Interviewer: The target is a core-binding (CB) domain-containing protein from Pseudoalteromonas: MSYSPFLESVRVELRTKHYSPKTKKSYLYWIKGYILFNDKKYPDEMGNREIERFLNHLAVNRAVSAATQNQALCAIIFLYRFVIKRDIKGLNYSFSKRDIALPTVLSADEAYR

The starting design is a 72-residue minibinder: DEEDFLGGEVNMGYILQSLESLAVAFNFTDEEYEEMKAEVERVAREKNLGDAGMMALVFALVREMLKKKKAQ

Predicted structure:
């Protein structure tokens, strides 16, 4: 399958949303990885099961940080919501406690490091 | 392209769009979304966390909301 026209549509949408260059590169990286992990299936043929398998693969087999896994999640949700135009719902996903610490400055008067 | 913009402004469009997208993905009600949005907007006005800090807040709020929903 040629992914060039599809990936260009992703790039156009990221530009339309005014995402930073770093975020655009990251999202394209994760979207490509998601598609390749699922044997180059078109994302419109995939759903929650494929997404959950990819995210679990990142955590278990590639041992990525929770912050990295969260970024991959956001990239994939972006893909479906704004490019495929099908909202993903009911995703079985657990946010990591270690990498989603509340910012200490959020409670500056009472938060201590 | 615009990396060298020195305004120090958080990209609130990206932050709030990410929050909304997560709220849709995890079936939050409009009330739950608005509660988290208000907290994000309050922190953005009162603190200077940058994009990374604001996204960490978004994920923490979503995690806490998911815990509340599963405890029902």

Where do they meet?

Designer: Binder helices 2 and 4 cover a largely hydrophobic patch that includes target Leu73, Cys74, Ile77, Leu91, Tyr93 and Phe95, bordered by the charged Lys17, Arg81 and Asp87. All structures and binding outcomes here are computed predictions, not measurements.

Interviewer: Could p.Glu3Asp with p.Phe26His cost the binder some of its grip?

Designer: Yes, the predicted grip loosens drastically, leaving no reliable pose. Binder Phe26, on helix 2, lies against target Leu73, Leu91, Tyr93 and Phe95, whereas Glu3 only grazes target Pro21. A polar histidine probably suits that oily pocket poorly, though the two mutations aren't separated.

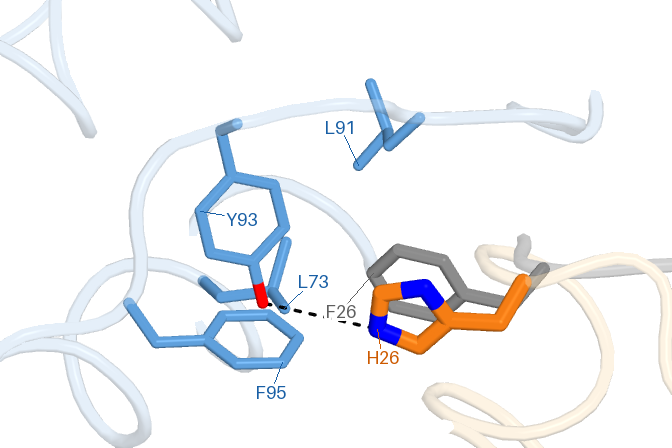
p.Phe26His beside target Leu73, Leu91, Tyr93 and Phe95, with the old side chain gray, the new one orange and target residues blue. Here and below, any dashes link polar atoms that lie close in one sampled model; the discussion ignores those that don't recur across predictions.

Interviewer: True or false: p.Gln17Phe with p.Lys47Glu would favor binding.

Designer: False; predicted binding is far weaker, and the placement becomes uncertain. Binder Gln17, on helix 2, touches target Lys17 and Phe82 and hydrogen-bonds to Tyr19, a bond phenylalanine's side chain cannot make. Binder Lys47, in a loop, has no lasting contact, but its charge reversal may contribute.

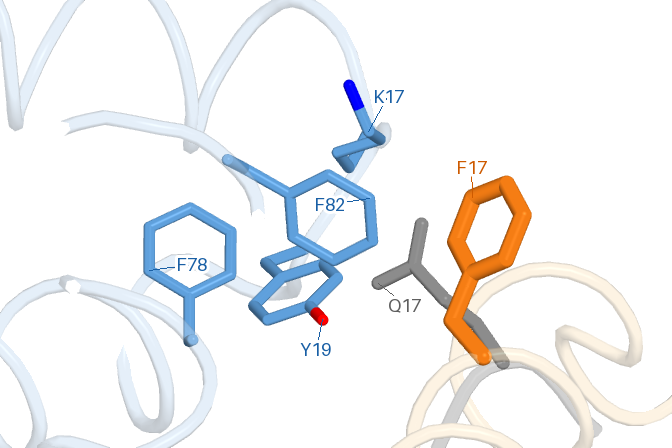
p.Gln17Phe with target Lys17, Tyr19, Phe78 and Phe82.

Interviewer: Is p.Phe26Leu with p.Lys47Glu better, worse or the same?

Designer: Much worse in the prediction, with no dependable pose. Leucine keeps binder position 26 hydrophobic but lacks the flat ring that meets target Tyr93 and Phe95. Again, p.Lys47Glu prevents a clean attribution.

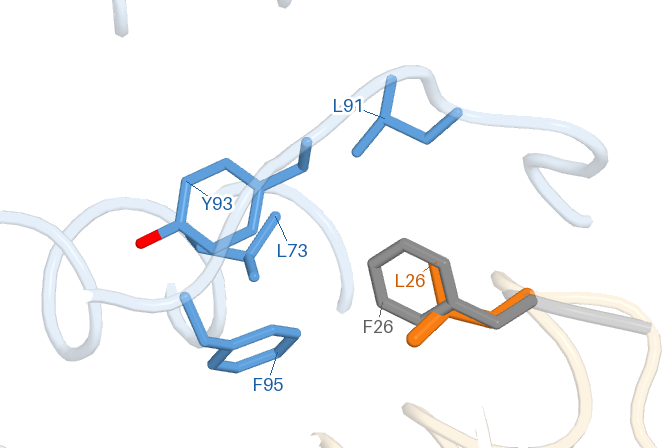
p.Phe26Leu, overlaid on the earlier pose, with target Leu73, Leu91, Tyr93 and Phe95.

Interviewer: Is binding impaired by p.Phe59Asn?

Designer: Yes, severely, according to the model, which cannot settle on a complex. Binder Phe59, on helix 4, rests against target Asn70, Cys74 and Phe95. A small polar amide presumably leaves that surface poorly covered.

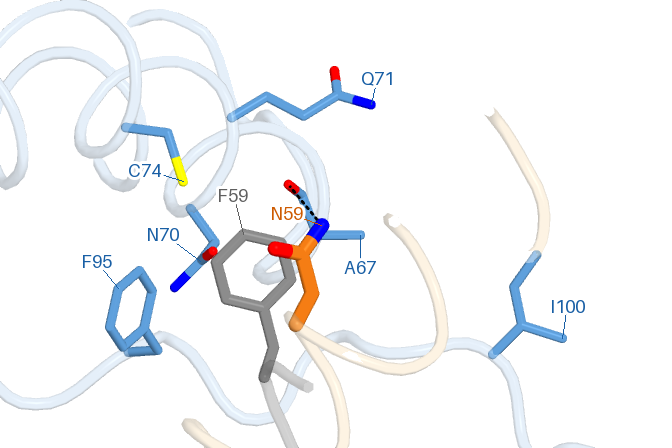
p.Phe59Asn with target Ala67, Asn70, Gln71, Cys74, Phe95 and Ile100.

Interviewer: Is the p.Phe26Ile mutant a poorer binder?

Designer: Yes, it is predicted to be far poorer, with no trustworthy pose. This mutation stands alone, so hydrophobicity by itself seems insufficient at binder position 26. The pocket appears to need phenylalanine's size or aromatic face.

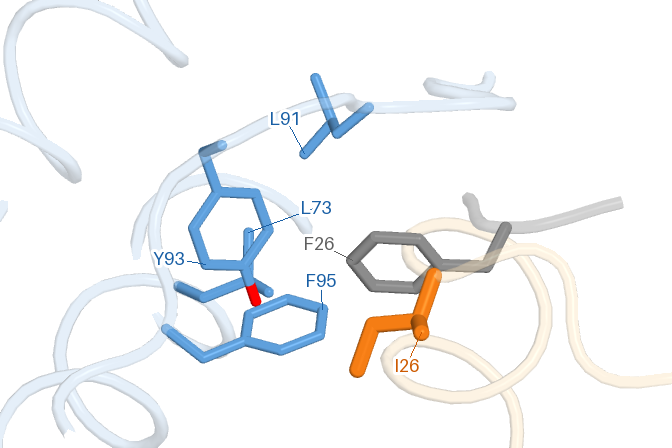
p.Phe26Ile with target Leu73, Leu91, Tyr93 and Phe95.

Interviewer: Would p.Gln17Glu make the binder better?

Designer: Probably, yes; predicted binding improves, and this becomes the working design. Glutamate keeps glutamine's contacts with target Lys17 and Phe82 and its hydrogen bond to Tyr19, and adds a salt bridge to Lys17. Gaining a complementary charge with almost no change in shape is the likely benefit.

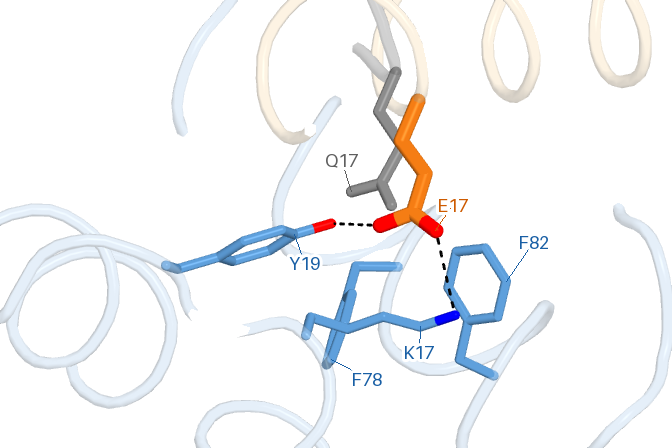
p.Gln17Glu with target Lys17, Tyr19, Phe78 and Phe82.

Interviewer: Could p.Glu20Gln loosen the working design's grip?

Designer: No, the modelled grip stays about the same. Binder Glu20, on helix 2, forms a salt bridge with target Arg81. Glutamine gives that up but still lies against the arginine in a shifted pose, so this bridge seems dispensable. The working design keeps Glu20.

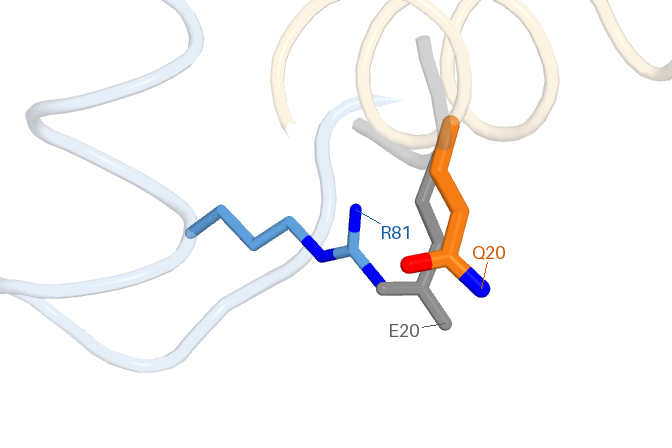
p.Glu20Gln with target Arg81.

Interviewer: True or false: p.Asn11Asp would favor binding.

Designer: False; it is predicted to disfavor binding strongly. Binder Asn11, in a loop, hydrogen-bonds to the backbone of target His18. Aspartate instead bonds to target Ser20 and touches Lys22, and the pose moves. The binder's helix 1 gains contacts, including a salt bridge from Glu2 to target Arg62. However, binder Glu17 loses its salt bridge and hydrogen bond, and binder Tyr14 leaves target Tyr19, losses that apparently outweigh the gains.

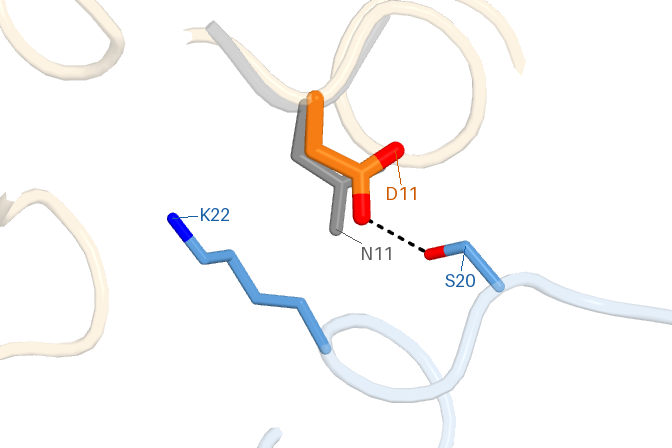
p.Asn11Asp with target Ser20 and Lys22, the old binder overlaid on the new pose.

Interviewer: Is p.Glu17Gln with p.Glu20Arg better, worse or the same as the working design?

Designer: Worse, by prediction. The pose shifts, and binder position 17 loses both its salt bridge to target Lys17 and its hydrogen bond to Tyr19. Binder Arg20 puts a positive charge beside target Arg81, where an attraction used to be. Reverting position 17 could explain the drop by itself, so the cost of that repulsion is unclear.

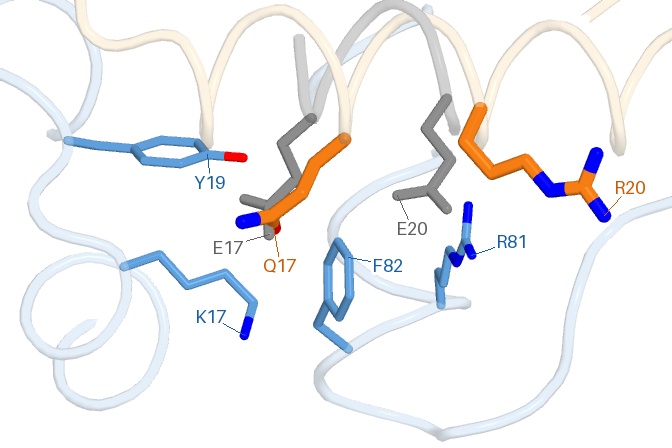
p.Glu17Gln and p.Glu20Arg with target Lys17, Tyr19, Arg81 and Phe82.

Interviewer: Is binding impaired by p.Val24Glu?

Designer: Yes, the computed impairment is large. Binder Val24, on helix 2, sits against target Asp87. Glutamate makes a salt bridge to target Arg81 but also brings its negative charge close to Asp87, and the pose changes. That repulsion, along with the lost nonpolar packing, plausibly costs more than the bridge supplies.

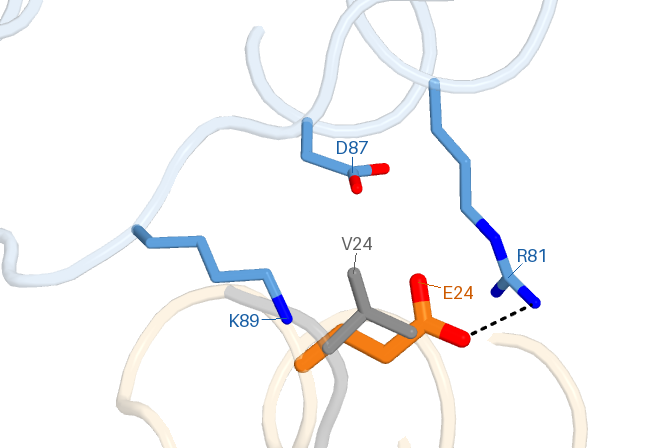
p.Val24Glu with target Arg81, Asp87 and Lys89.

Interviewer: Is the mutant with p.Glu2Pro and p.Phe5Tyr a poorer binder?

Designer: No, it is predicted to be a better one, and both mutations join the working design. These helix 1 positions have no stable contact with the target before or after. The pose shifts, but the contacts don't explain the gain, and neither mutation can be credited alone.

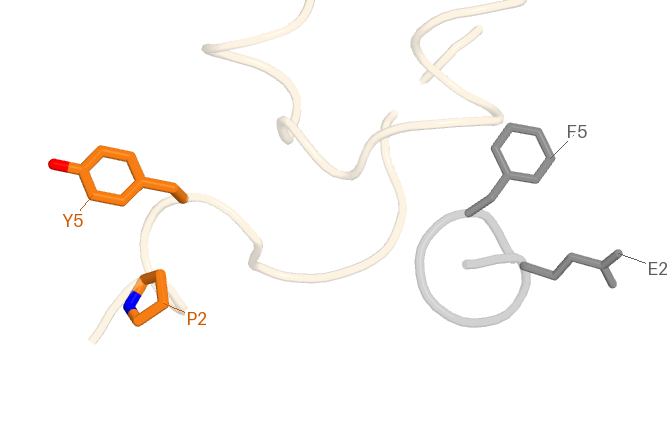
p.Glu2Pro and p.Phe5Tyr, the old binder overlaid on the new pose, with no target residue near enough to draw.

Interviewer: Would p.Val24Ile with p.Ala25Val make the binder better?

Designer: Probably, yes; the prediction improves, and both are carried forward. Binder position 24 keeps its contact with target Asp87 and trades Lys89 for Arg81. Position 25 keeps its contact with target Ile77 and its backbone hydrogen bond to Gly90, and now reaches Leu91. Nearby, binder Phe59 takes over target Leu73 from Phe26, and binder Leu22 leaves target Cys74. Slightly larger nonpolar side chains may fill the interface more snugly, though their separate shares are unknown.

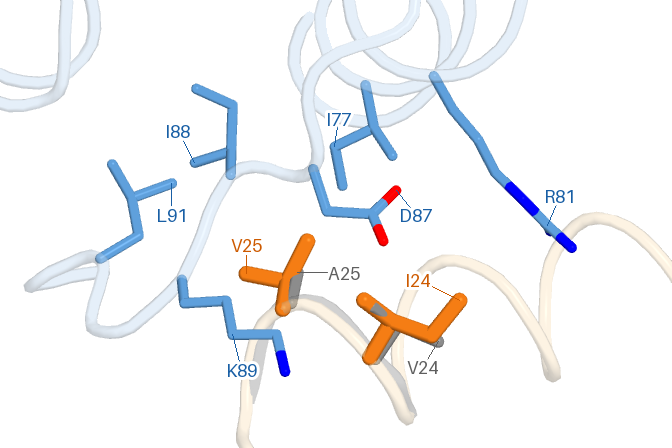
p.Val24Ile and p.Ala25Val with target Ile77, Arg81, Asp87, Ile88, Lys89 and Leu91.

Interviewer: Could p.Ser21Gly with p.Asn48Asp cost some grip?

Designer: No, the predicted grip is about unchanged, and the working design stays as it is. Binder Ser21, on helix 2, hydrogen-bonds to target Arg81, while glycine only brushes Arg81 and Ile77. In possible compensation, the backbone of binder Glu17 bonds to Arg81, and binder Leu22 settles against target Leu73 and Ile77. Loop position 48 has no persistent contact either way.

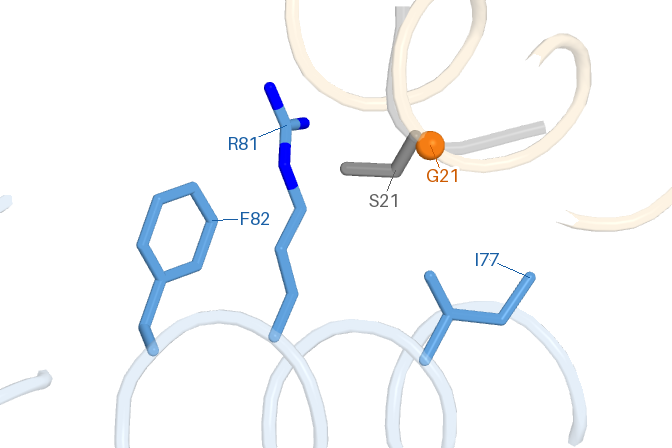
p.Ser21Gly with target Ile77, Arg81 and Phe82.

Interviewer: True or false: p.Asn11Asp would favor binding in the current working design.

Designer: False; predicted binding again falls sharply. The binder's hydrogen bond moves from the backbone of target His18 to that of Ser20, the pose shifts, and binder Phe59 loses target Leu73. Asparagine's side chain can donate a hydrogen bond to a backbone carbonyl and aspartate's cannot, which may explain both results.

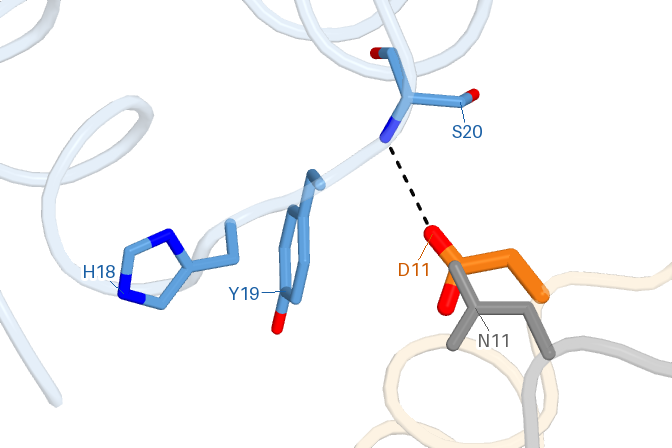
p.Asn11Asp with target His18, Tyr19 and Ser20.

Interviewer: Is p.Leu22Asp better, worse or the same?

Designer: Far worse in the model, with no credible pose. Binder Leu22, on helix 2, only lightly touches target Leu73 and Ile77, but those are nonpolar neighbors for a charged group. Aspartate is probably costly to bury there, and it may also destabilize the binder's helix.

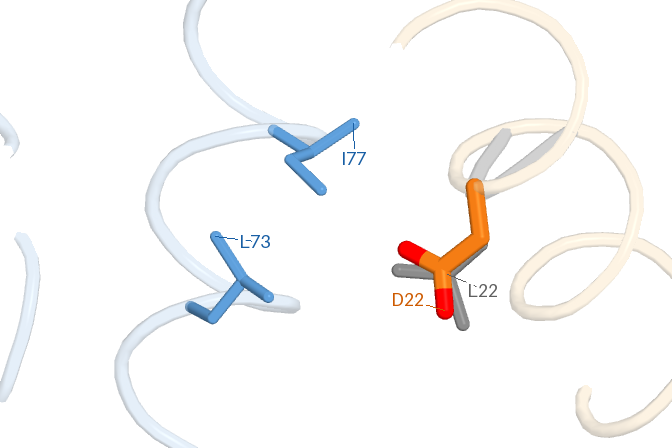
p.Leu22Asp, overlaid on the earlier pose, with target Leu73 and Ile77.

Interviewer: Is binding impaired by p.Asn11Asp with p.Lys47His?

Designer: Yes, predicted binding is heavily impaired. Binder Asp11 loses the bond to target His18 and merely skims that loop, and binder Phe59 again leaves target Leu73. Unlike the lysine, binder His47 touches target Leu106 and hydrogen-bonds to Asp109, while binder Ala60 and Arg63 gain contacts with target Leu102 and Ile100, respectively. These additions don't rescue the mutant, and Asp11 is the likely cause, given its effect alone.

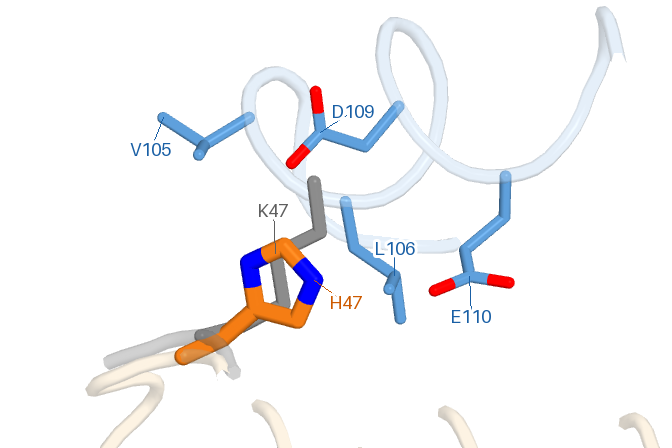
p.Lys47His with target Val105, Leu106, Asp109 and Glu110.

Interviewer: Which design is best overall?

Designer: The one carrying p.Glu2Pro, p.Phe5Tyr, p.Gln17Glu, p.Val24Ile and p.Ala25Val. It is predicted to bind far better than the start, with a confidently modelled interface: DPEDYLGGEVNMGYILESLESLAIVFNFTDEEYEEMKAEVERVAREKNLGDAGMMALVFALVREMLKKKKAQ

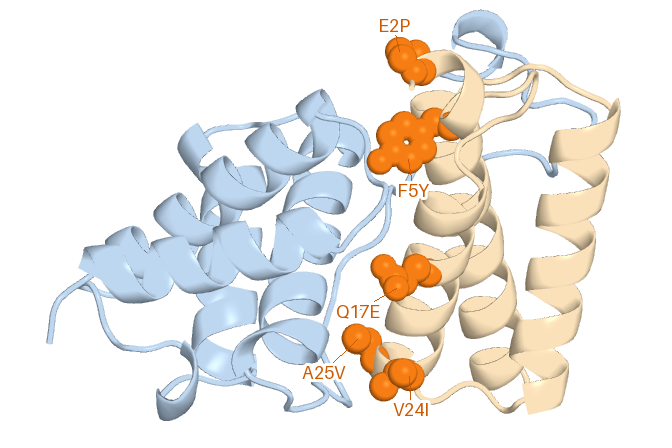
The final complex, with the target pale blue, the binder pale orange and the side chains that differ from the start as orange spheres.

Interviewer: What does this target want from a binder?

Designer: The predictions favor phenylalanine at binder positions 26 and 59, gathered around target Phe95 with binder Val62, Arg63 and Leu66. They favor nonpolar side chains at 22, 24 and 25, with Ile24 and Val25 as the best pair tried. At the polar edge, they favor Glu17 facing target Lys17 and Tyr19, and Asn11 bonding to the His18 backbone. The polar bonds from binder positions 20 and 21 to target Arg81 appear more negotiable.

They argue against replacing either phenylalanine with the smaller residues tried, against acids at binder positions 11, 22 and 24, and, less certainly, against phenylalanine at 17 or arginine at 20. An added salt bridge looks most useful when it leaves the surrounding contacts intact.